User: The target is a putative 6-carboxy-5,6,7,8-tetrahydropterin synthase from a prokaryotic dsDNA virus, and the binder is an 80-residue minibinder.
Target sequence: MYNIEKKYHFYAGHRNENLNDKCSNLHGHTYYITMQFEFNYNPKTGITFLFSDIDDVVDPIIKQLDHGLLIHNNDPLLKYLNDFMKTEKTSLKLTIMEDVTSAENLCKFIYNKVSEHLPIKKITLQETTSSIVTYEISN
Starting binder sequence: GIVLELKSKDGSARLVFEDDEDDPEMRQLLLAMVLAFFAANPGEVGITEDDVEEIVEAVKRGDSLEEINELIQRLPRKNQ

Predicted complex (target, then binder):
């Protein structure tokens, strides 16, 4: 069994959906990601994972997130932003999430996207120098 | 440090950009976040279509983040 670690980063904006507050806080920062993968090596067949296969799956996911705005699918601002894009013929890069755009949910969102194609065991997302979230499925 | 910070007139809301490179994709993200900020705080600034177009044109012509920030900071003063 092989355990492989891959590191990525991207910059994204998000907002805290405090609907009881008349204000919204918008924050953009760099997210640092560490992914851990478990691969079984079968010495009879010689089959191993390929590093290029990891990047081929993960790089498009990171690229879609990078320099984008993370927004909950029921955020009232989503309609405004969509209307703006049509009216101004300007593309805004949006990542629509099915939950609030917390670090925990973003971490899980990325995990779930990668897990469709790769045997990801664990993901760590660092939002600030002191704010780190780890997501791992356990029994 | 903070590259850009925008606060509502009463200080109850803010937008913050920190520790980033000045490149075309960042300017697009700034545009999206500024639009979201004003849409979330409609009583703060009466953003006109001309104001929005001015910001869009600044992004498109490749103005620096500092120049775009100065433009955005002037918007609240227009609607005092």
């Amino acid at each position: 069994m092989y355990n492989i670690e891959k590191k990525y980063h991207f910059y994204a904006g998000h907002r805290n959906e405090n609907l009881n507050d008349k204000c919204s806080n918008l924050h953009g920062h760099t997210y640092y990601i560490t992914m851990q993968f478990e691969f079984n090596y079968n010495p009879k067949t010689g089959i191993t994972f390929l590093f290029s296969d990891i990047d081929d799956v993960v790089d498009p996911i990171i690229k879609q997130l990078d320099h984008g705005l993370l927004i909950h699918n029921n955020d009232p601002l989503l309609k405004y932003l969509n209307d703006f894009m049509k009216t101004e013929k300007t593309s805004l890069k949006l990542t629509i999430m099915e939950d609030v755009t917390s670090a925990e949910n973003l971490c899980k969102f990325i995990y779930n996207k990668v897990s469709e194609h790769l045997p990801i065991k664990k993901i760590t997302l660092q939002e600030t120098t002191s704010s780190i979230v780890t997501y791992e499925i356990s029994n | 440090g903070i590259v850009l910070e925008l606060k509502s007139k009463d200080g109850s809301a803010r937008l913050v950009f920190e520790d980033d490179e000045d490149d075309p994709e960042m300017r697009q993200l700034l545009l999206a976040m500024v639009l979201a900020f004003f849409a979330a705080n409609p009583g703060e600034v009466g953003i006109t279509e001309d104001d929005v177009e001015e910001i869009v044109e600044a992004v498109k012509r490749g103005d620096s983040l500092e120049e775009i920030n100065e433009l955005i900071q002037r918007l609240p003063r227009k609607n005092q």
The structures here are computed models, and whether a mutation strengthens, weakens or preserves binding was likewise judged by computation, not measured. The first candidate carries Asp19Lys/Leu29Asn, one mutation in a loop and one on the first helix. What happens to affinity for the target?

Model: Affinity is predicted to fall plainly, so the starting design stays the baseline. In it, the binder's Leu29 packs against the target's Tyr11, His67, Gly68 and Leu69, while Asp19 only grazes Tyr11. With both mutations, the model gives no dependable placement for the binder. A likely factor is Asn29, which is smaller and more polar than the leucine it replaces in a largely greasy contact, though the two changes weren't separated.

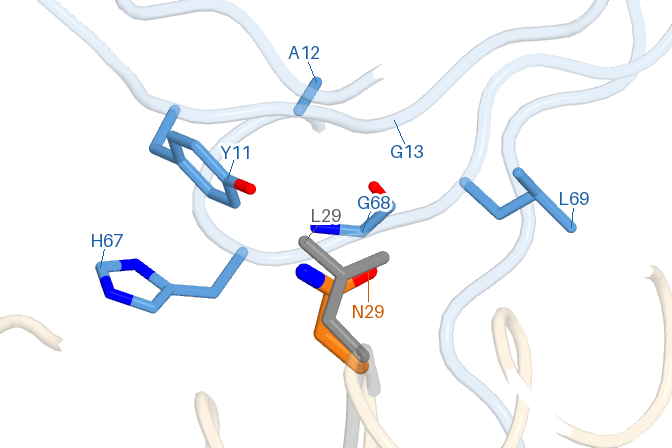
Binder mutation Leu29Asn beside the target's Tyr11, His67 and Leu69, with the old side chain in gray, the new one in orange and target residues in blue. Dashes in these pictures mark polar contacts in a single prediction; some don't hold up in repeat predictions, and the text doesn't count them.

User: Next is Ser12Phe/Glu25Thr/Lys60Gln, spread over a loop, the first helix and the second helix. How would you characterise the impact on the bound state?

Model: The bound state is predicted to be destabilised, by a plain margin, and the baseline is unchanged. Before mutation, the binder's Ser12 touches the target's Cys23, Glu25 lies against His67 but uncomfortably near the like-charged Asp66, and Lys60 has only slight contact with Thr90. Afterwards the modelled complex is too uncertain to read new contacts from. Removing Glu25's charge might have been expected to ease the clash with Asp66, so the old contacts don't explain the loss or say which mutation causes it.

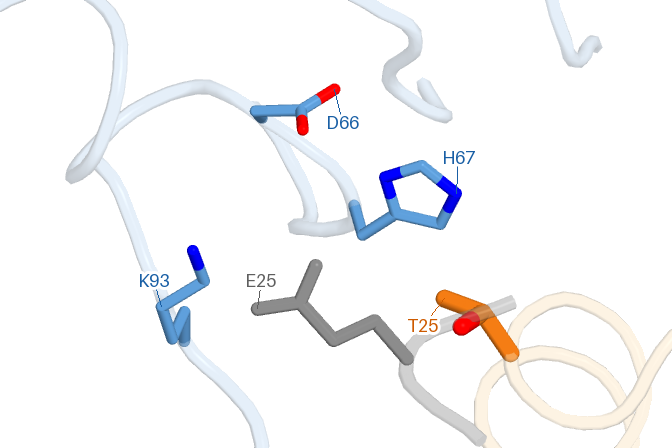
Binder mutation Glu25Thr near the target's Asp66, His67 and Lys93.

User: Now Ser12Leu/Ala36Leu, which enlarges one loop side chain and one on the first helix. Which direction does binding move?

Model: No directional change is predicted, and the baseline stays as it was. Ala36 touches only the target's Leu26, whereas Leu36 also reaches Arg15, Leu69 and Leu77. Leu12 gives up Cys23 for faint contacts with Ser24, Asn25 and Leu26. Elsewhere, the backbone hydrogen bonds from the binder's Val16 to Leu26 and from Glu18 to Tyr11 disappear. The extra greasy contact may be offset by those lost bonds.

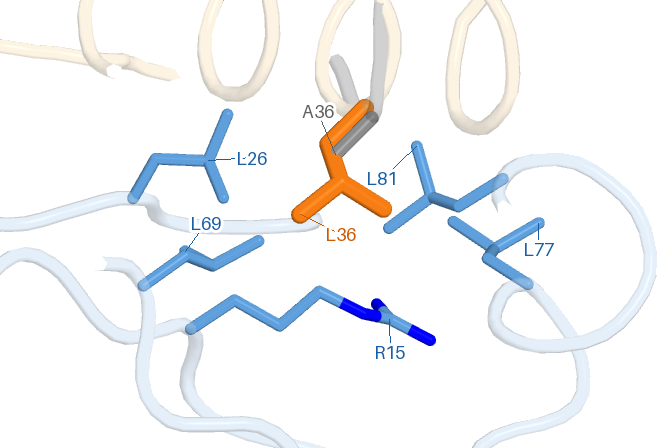
Binder mutation Ala36Leu among the target's Arg15, Leu26, Leu69, Leu77 and Leu81.

User: The next candidate is Ala13Gly/Glu25Lys/Leu29Ala. What is your best estimate: does it strengthen, weaken or preserve binding?

Model: It weakens binding, by this computed estimate, and plainly so. The baseline holds. Ala13 packs on the target's Cys23, Glu25 sits by His67 and Asp66, and Leu29 covers Tyr11, His67, Gly68 and Leu69. None of these contacts can be traced reliably in the new model. Lys25 would swap a like charge near Asp66 for an opposite one, yet the candidate still loses. Ala29 is much smaller than leucine, so lost greasy contact is a reasonable suspect, as it was with Asn29.

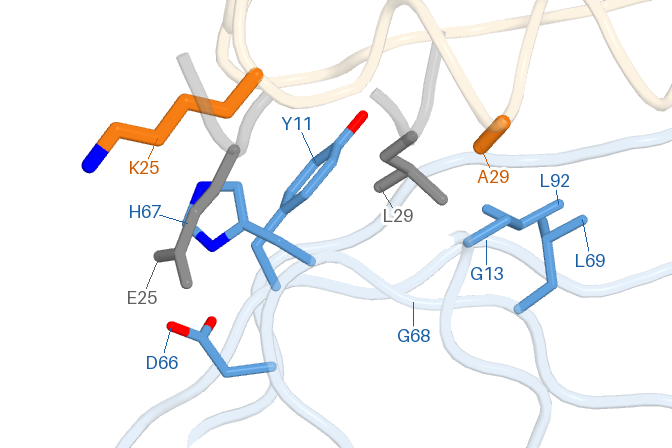
Binder mutations Leu29Ala and Glu25Lys near the target's Tyr11, Asp66, His67, Leu69 and Leu92.

User: Consider Ile2Val/Asp19Leu/Lys60Arg. Describe the binding consequence.

Model: Improvement, as a prediction, and a plain one; all three mutations carry forward into a new baseline. Lys60 had only brushed the target's Thr90, but Arg60 forms a salt bridge with Glu88. Residue 2 has no steady target contact in either form, and residue 19 still just grazes Tyr11. The whole pose shifts: Leu31 and Ala32 now pack on Phe84, while Leu29 gives up Tyr11 and His67. The new charge pairing may help, but the three mutations weren't tested apart.

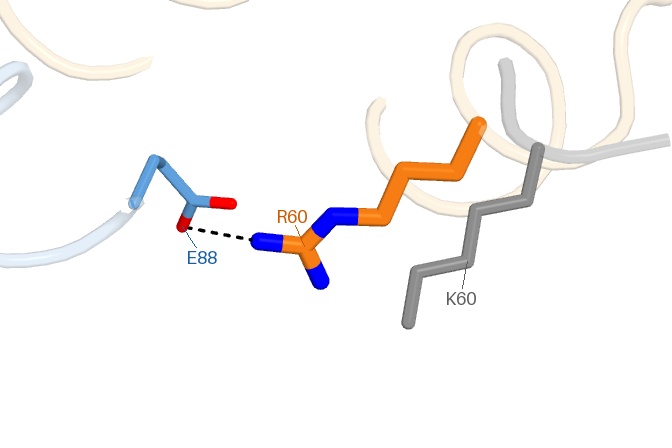
Binder mutation Lys60Arg near the target's Glu88, with the old binder laid onto the new pose.

User: From that baseline, take Ala36Pro/Asn41Asp, with residue 36 on the first helix and 41 in the loop after it. What happens to affinity?

Model: Affinity is predicted to fall by a large margin, and the baseline stays. In the shifted pose, Ala36 has only light contact with the target's Leu77 and Tyr80, and Asn41 has no steady contact at all. Little is therefore at stake directly, yet the candidate has no trustworthy bound arrangement. Proline commonly disrupts helices, so Pro36 may damage the helix that presents much of the interface.

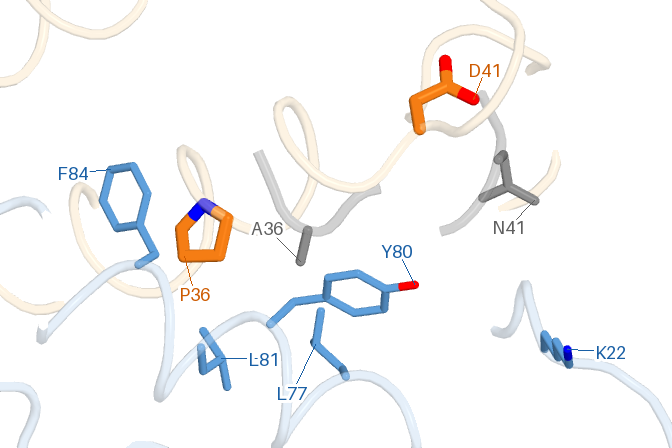
Binder mutations Ala36Pro and Asn41Asp near the target's Lys22, Leu77, Tyr80, Leu81 and Phe84.

User: Glu21Asp/Gln28Lys shortens an acidic loop residue and puts a positive charge on the first helix. How would you characterise its impact on the bound state?

Model: The bound state is predicted to be stabilised, by a large margin, and both mutations enter the baseline. Gln28 had made only slight contact with the target's Phe84, Thr90 and Leu92. Lys28 hydrogen-bonds to Thr90 and to the backbone of Ser91. There are costs: Asp21 loses the contact and hydrogen bond that Glu21 made with His67, and the binder's Glu25 loses a salt bridge with Lys93. Lysine's new hydrogen bonds on this polar loop probably contribute to the gain, although Glu21Asp came with them.

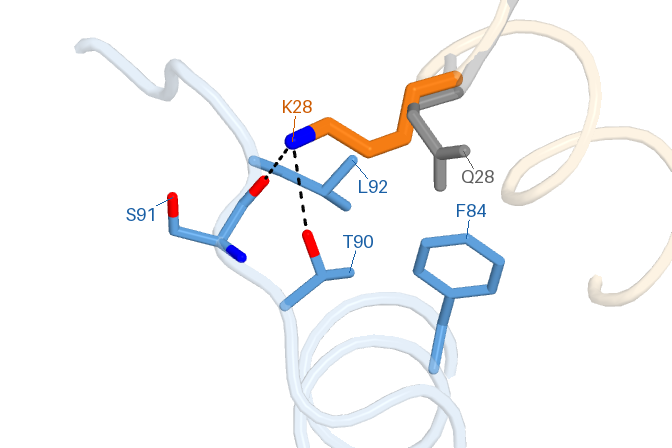
Binder mutation Gln28Lys beside the target's Phe84, Thr90, Ser91 and Leu92.

User: Now Asp21Ala/Phe37Tyr/Arg60Phe. Which direction does binding take?

Model: Downward: binding is predicted to deteriorate greatly, and the baseline is kept. Asp21 has no steady target contact and Phe37 barely meets the target's Lys22, but Arg60 holds the salt bridge with Glu88. The candidate's model doesn't settle on a believable pose. Phenylalanine has no charge to pair with Glu88, which may account for part of the drop.

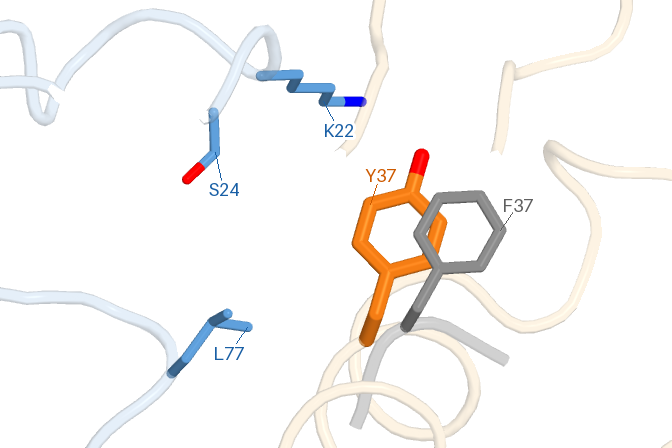
Binder mutation Phe37Tyr near the target's Lys22, Ser24 and Leu77.

User: Next, Leu15Ile/Val16Ile/Met26Glu, two mutations on the second strand and one on the first helix. Does this strengthen, weaken or preserve binding?

Model: Weakens, by this modelled estimate, and strongly; the baseline remains. Leu15 packs on the target's Ser24. Val16 packs on Asn25 and its backbone bonds with those of Ser24 and Leu26, while Met26 rests on His67. The candidate offers no reliable contacts to compare. The isoleucines are modest changes, so the charge brought in by Glu26 in place of a greasy methionine is the likelier problem, though that remains unproven.

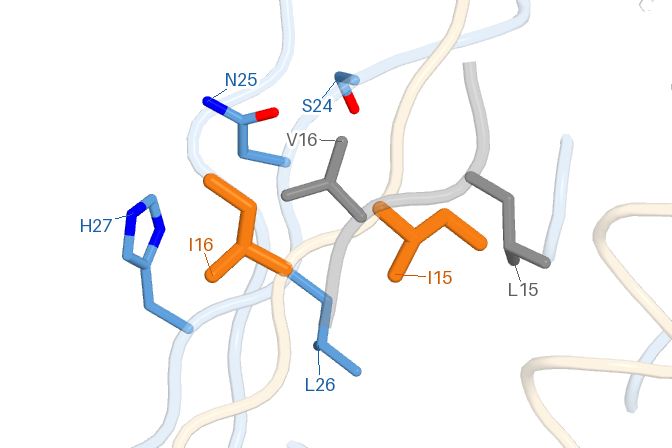
Binder mutations Val16Ile and Leu15Ile along the target's Ser24, Asn25, Leu26 and His27.

User: Take Arg14Trp/Val34Gln/Phe37Thr. What is the binding consequence?

Model: Decline, as a prediction, and a large one, so the baseline stands. Arg14 meets the target through its backbone, which hydrogen-bonds with the backbones of Lys22 and Ser24. Val34 has no steady target contact, and Phe37 only skims Lys22. Since changing a side chain doesn't by itself remove backbone bonds, these contacts don't explain why the modelled complex becomes unreliable.

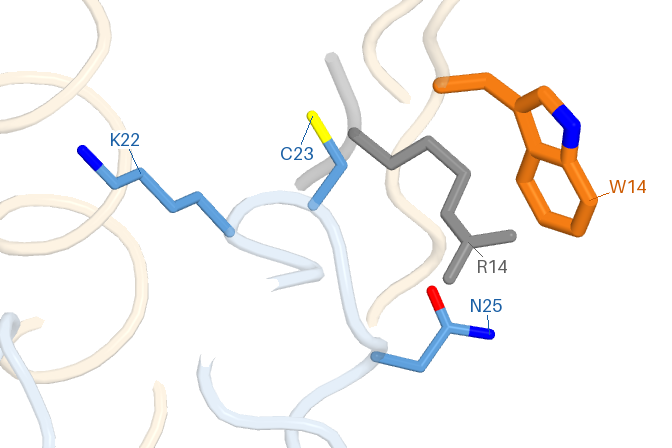
Binder mutation Arg14Trp near the target's Lys22, Cys23 and Asn25.

User: What happens to affinity with Phe17Gln/Leu35Tyr/Ala39Gln, one strand mutation and two on the first helix?

Model: Affinity is predicted to fall a long way, leaving the baseline in place. Tyr35 still packs on the target's Phe84, and Gln39 still packs on Tyr80. Residue 17 changes more: Phe17 packs on Leu26, whereas Gln17 packs on Tyr11 and hydrogen-bonds to it. The pose shifts, and several backbone bonds between the binder's strand and the target are exchanged for others. Polar glutamine is probably a poor substitute for phenylalanine against Leu26, but the helix mutations can't be excluded.

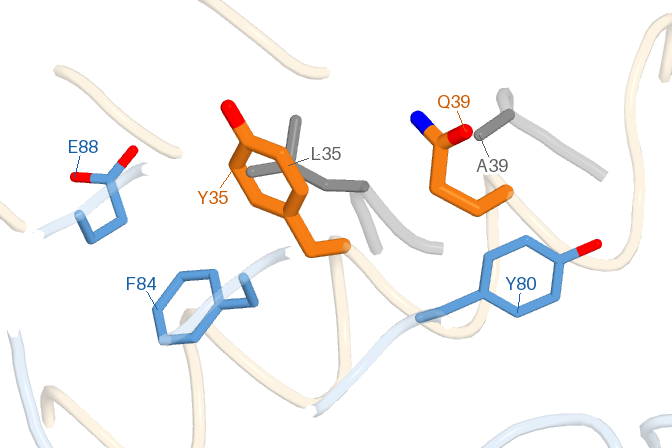
Binder mutations Leu35Tyr and Ala39Gln near the target's Tyr80, Phe84 and Glu88.

User: Now Ser12Trp/Leu19Glu/Ala32Tyr. How does it affect the bound state?

Model: The bound state is predicted to be heavily destabilised, and the baseline doesn't move. Ser12 lightly touches the target's Lys22 and Cys23, Leu19 packs on Leu26, and Ala32 fits against Phe84. With the mutations, the model can't place the binder consistently. Tyrosine is far larger than alanine, so Tyr32 may crowd a close contact, but the other two mutations could matter as much.

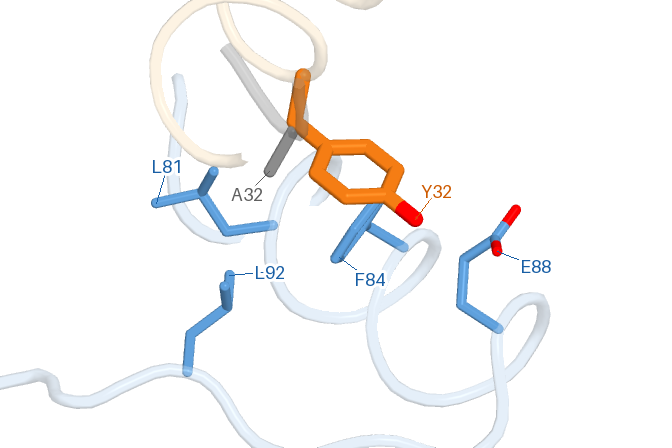
Binder mutation Ala32Tyr near the target's Leu81, Phe84, Glu88 and Leu92, with the variant laid onto the earlier design's pose.

User: Leu19Glu appears again in the next candidate, Leu19Glu/Asp21Glu/Ala39Gly. Which way does binding go?

Model: Downward again, by a large predicted margin, with the baseline retained. Here the contacts can be followed. Leu19 packs on the target's Leu26, but Glu19 only grazes Tyr11. Glu21 gains a faint touch on His67, and Gly39 keeps just a trace of Ala39's contact with Tyr80. Backbone bonds from Arg14 to Lys22 and Ser24, and from Val16 to Ser24, are also lost. A charged side chain suits greasy Leu26 poorly, which may be one cause among several.

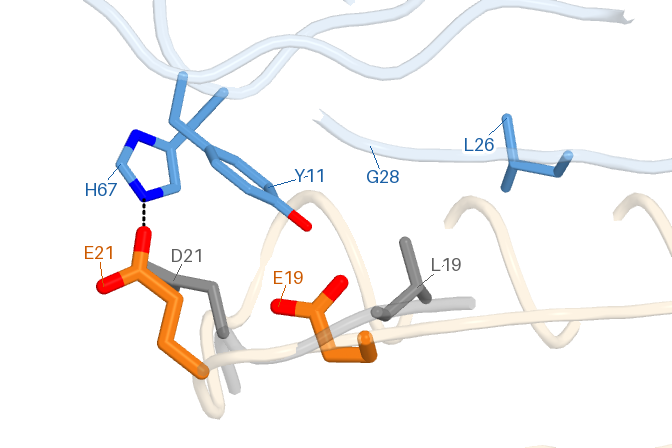
Binder mutations Leu19Glu and Asp21Glu near the target's Tyr11, Leu26, Gly28 and His67.

User: Asp21Lys/Met33Lys/Arg60Leu comes next. Your best estimate?

Model: Weakens, by this computed estimate, and severely; the baseline is untouched. Met33 packs on the target's Ser24, Leu26 and Leu77, and Arg60 pairs with Glu88, while Asp21 has no steady contact. No dependable pose survives the mutations. Lys33 would place a charge beside two leucines, a plausible reason for the loss, though Leu60 also gives up the salt bridge.

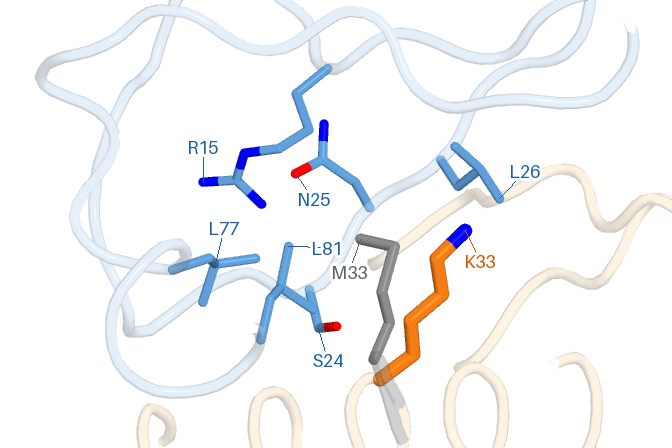
Binder mutation Met33Lys near the target's Arg15, Ser24, Leu26, Leu77 and Leu81, with the variant laid onto the earlier design's pose.

User: For Asp23Glu/Glu44Ile/Arg60Gln, what is the consequence?

Model: Decline, again a prediction and again large. The baseline stays. Glu23 still packs on the target's His67, as Asp23 did. In contrast, Glu44 loses its salt bridge with Lys22 on becoming isoleucine, and Arg60 loses its own with Glu88 on becoming glutamine; neither replacement makes steady target contact. Losing two charge pairs at once is the likeliest explanation, without showing which matters more.

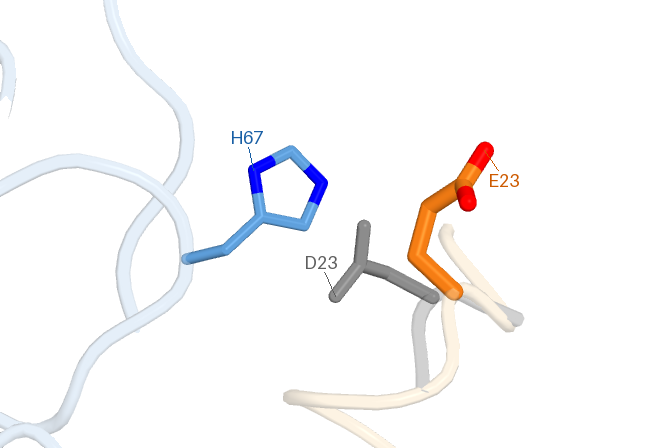
Binder mutation Asp23Glu beside the target's His67.

User: And Asp20Glu/Leu35Phe/Ala39Arg: what happens to affinity?

Model: Affinity is predicted to fall sharply, so the baseline holds. Yet most contacts persist. Glu20 keeps the backbone hydrogen bond to the target's Tyr11 and adds a hydrogen bond to Thr30, Phe35 stays on Phe84, and Arg39 stays on Tyr80. Met33 even gains Leu81, while Leu19 loses Leu26. That single loss hardly accounts for so large a drop, so the contacts leave this result unexplained.

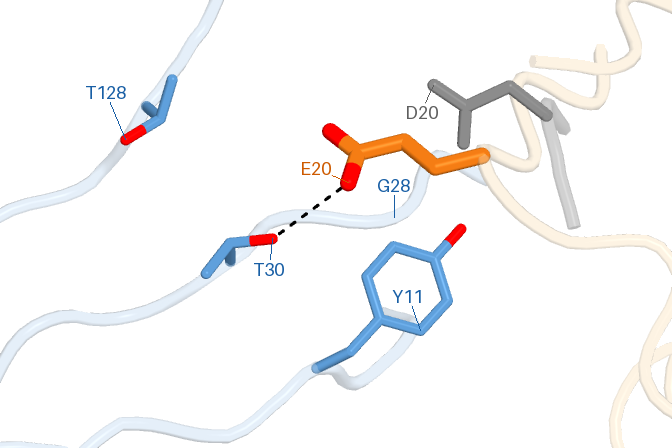
Binder mutation Asp20Glu near the target's Tyr11, Gly28, Thr30 and Thr128.

User: Now Arg14Ile/Asp21Tyr, one mutation on the second strand and one in the loop that follows. How does the bound state respond?

Model: It is predicted to be strongly destabilised, and the baseline is kept. Ile14 packs on the target's Cys23 and keeps the backbone bonding with Ser24, but the bonding with Lys22 is gone. Residue 21 lacks steady target contact as either aspartate or tyrosine. The missing backbone bond may contribute, though it seems a small change for so large a loss.

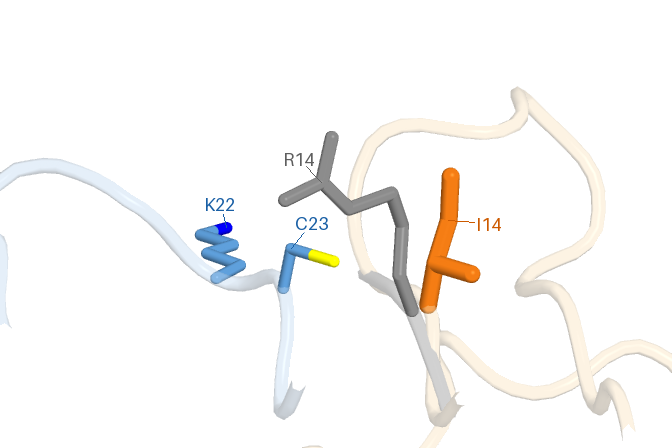
Binder mutation Arg14Ile near the target's Lys22 and Cys23.

User: Which design is best overall, and what does this target want from a binder?

Model: The best is the candidate that added Glu21Asp/Gln28Lys to Ile2Val/Asp19Leu/Lys60Arg. It is predicted to bind far better than the starting design.
Final binder sequence: GVVLELKSKDGSARLVFELDDDDPEMRKLLLAMVLAFFAANPGEVGITEDDVEEIVEAVRRGDSLEEINELIQRLPRKNQ

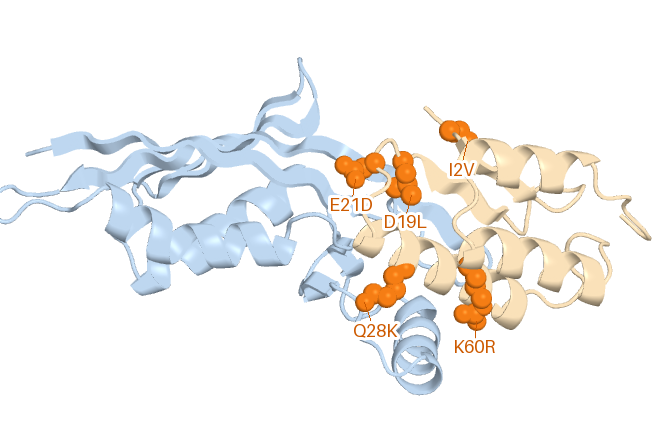
The whole final complex, with the target in pale blue, the binder in pale orange and the side chains that differ from the start as orange spheres.

The predictions favor three features. First, the binder's strand, residues 14 to 18, should lie along the target's segment from Lys22 to Gly28, where backbone hydrogen bonds join the two. Phe17 and Leu19 add greasy contact with Leu26; candidates with glutamine at 17 or glutamate at 19 did worse, always alongside other mutations.

Second, the first helix should keep a greasy face. Leu29 and Met33 cover Leu26 and its neighbours, Leu31, Ala32 and Leu35 meet Phe84, and Ala36 and Ala39 meet Tyr80. Avoid shrinking Leu29, charging Met33 or putting proline at 36. Leucine at 36 was tolerated in the starting design, so size alone isn't ruled out there.

Third, charge belongs at the rim: Lys28 at Thr90 and Ser91, Arg60 with Glu88, and Glu44 with Lys22. Phenylalanine, leucine and glutamine at 60 all appeared in much weaker candidates, which fits a need for positive charge without proving it, since each had companions. Testing these mutations singly would show which ones truly matter.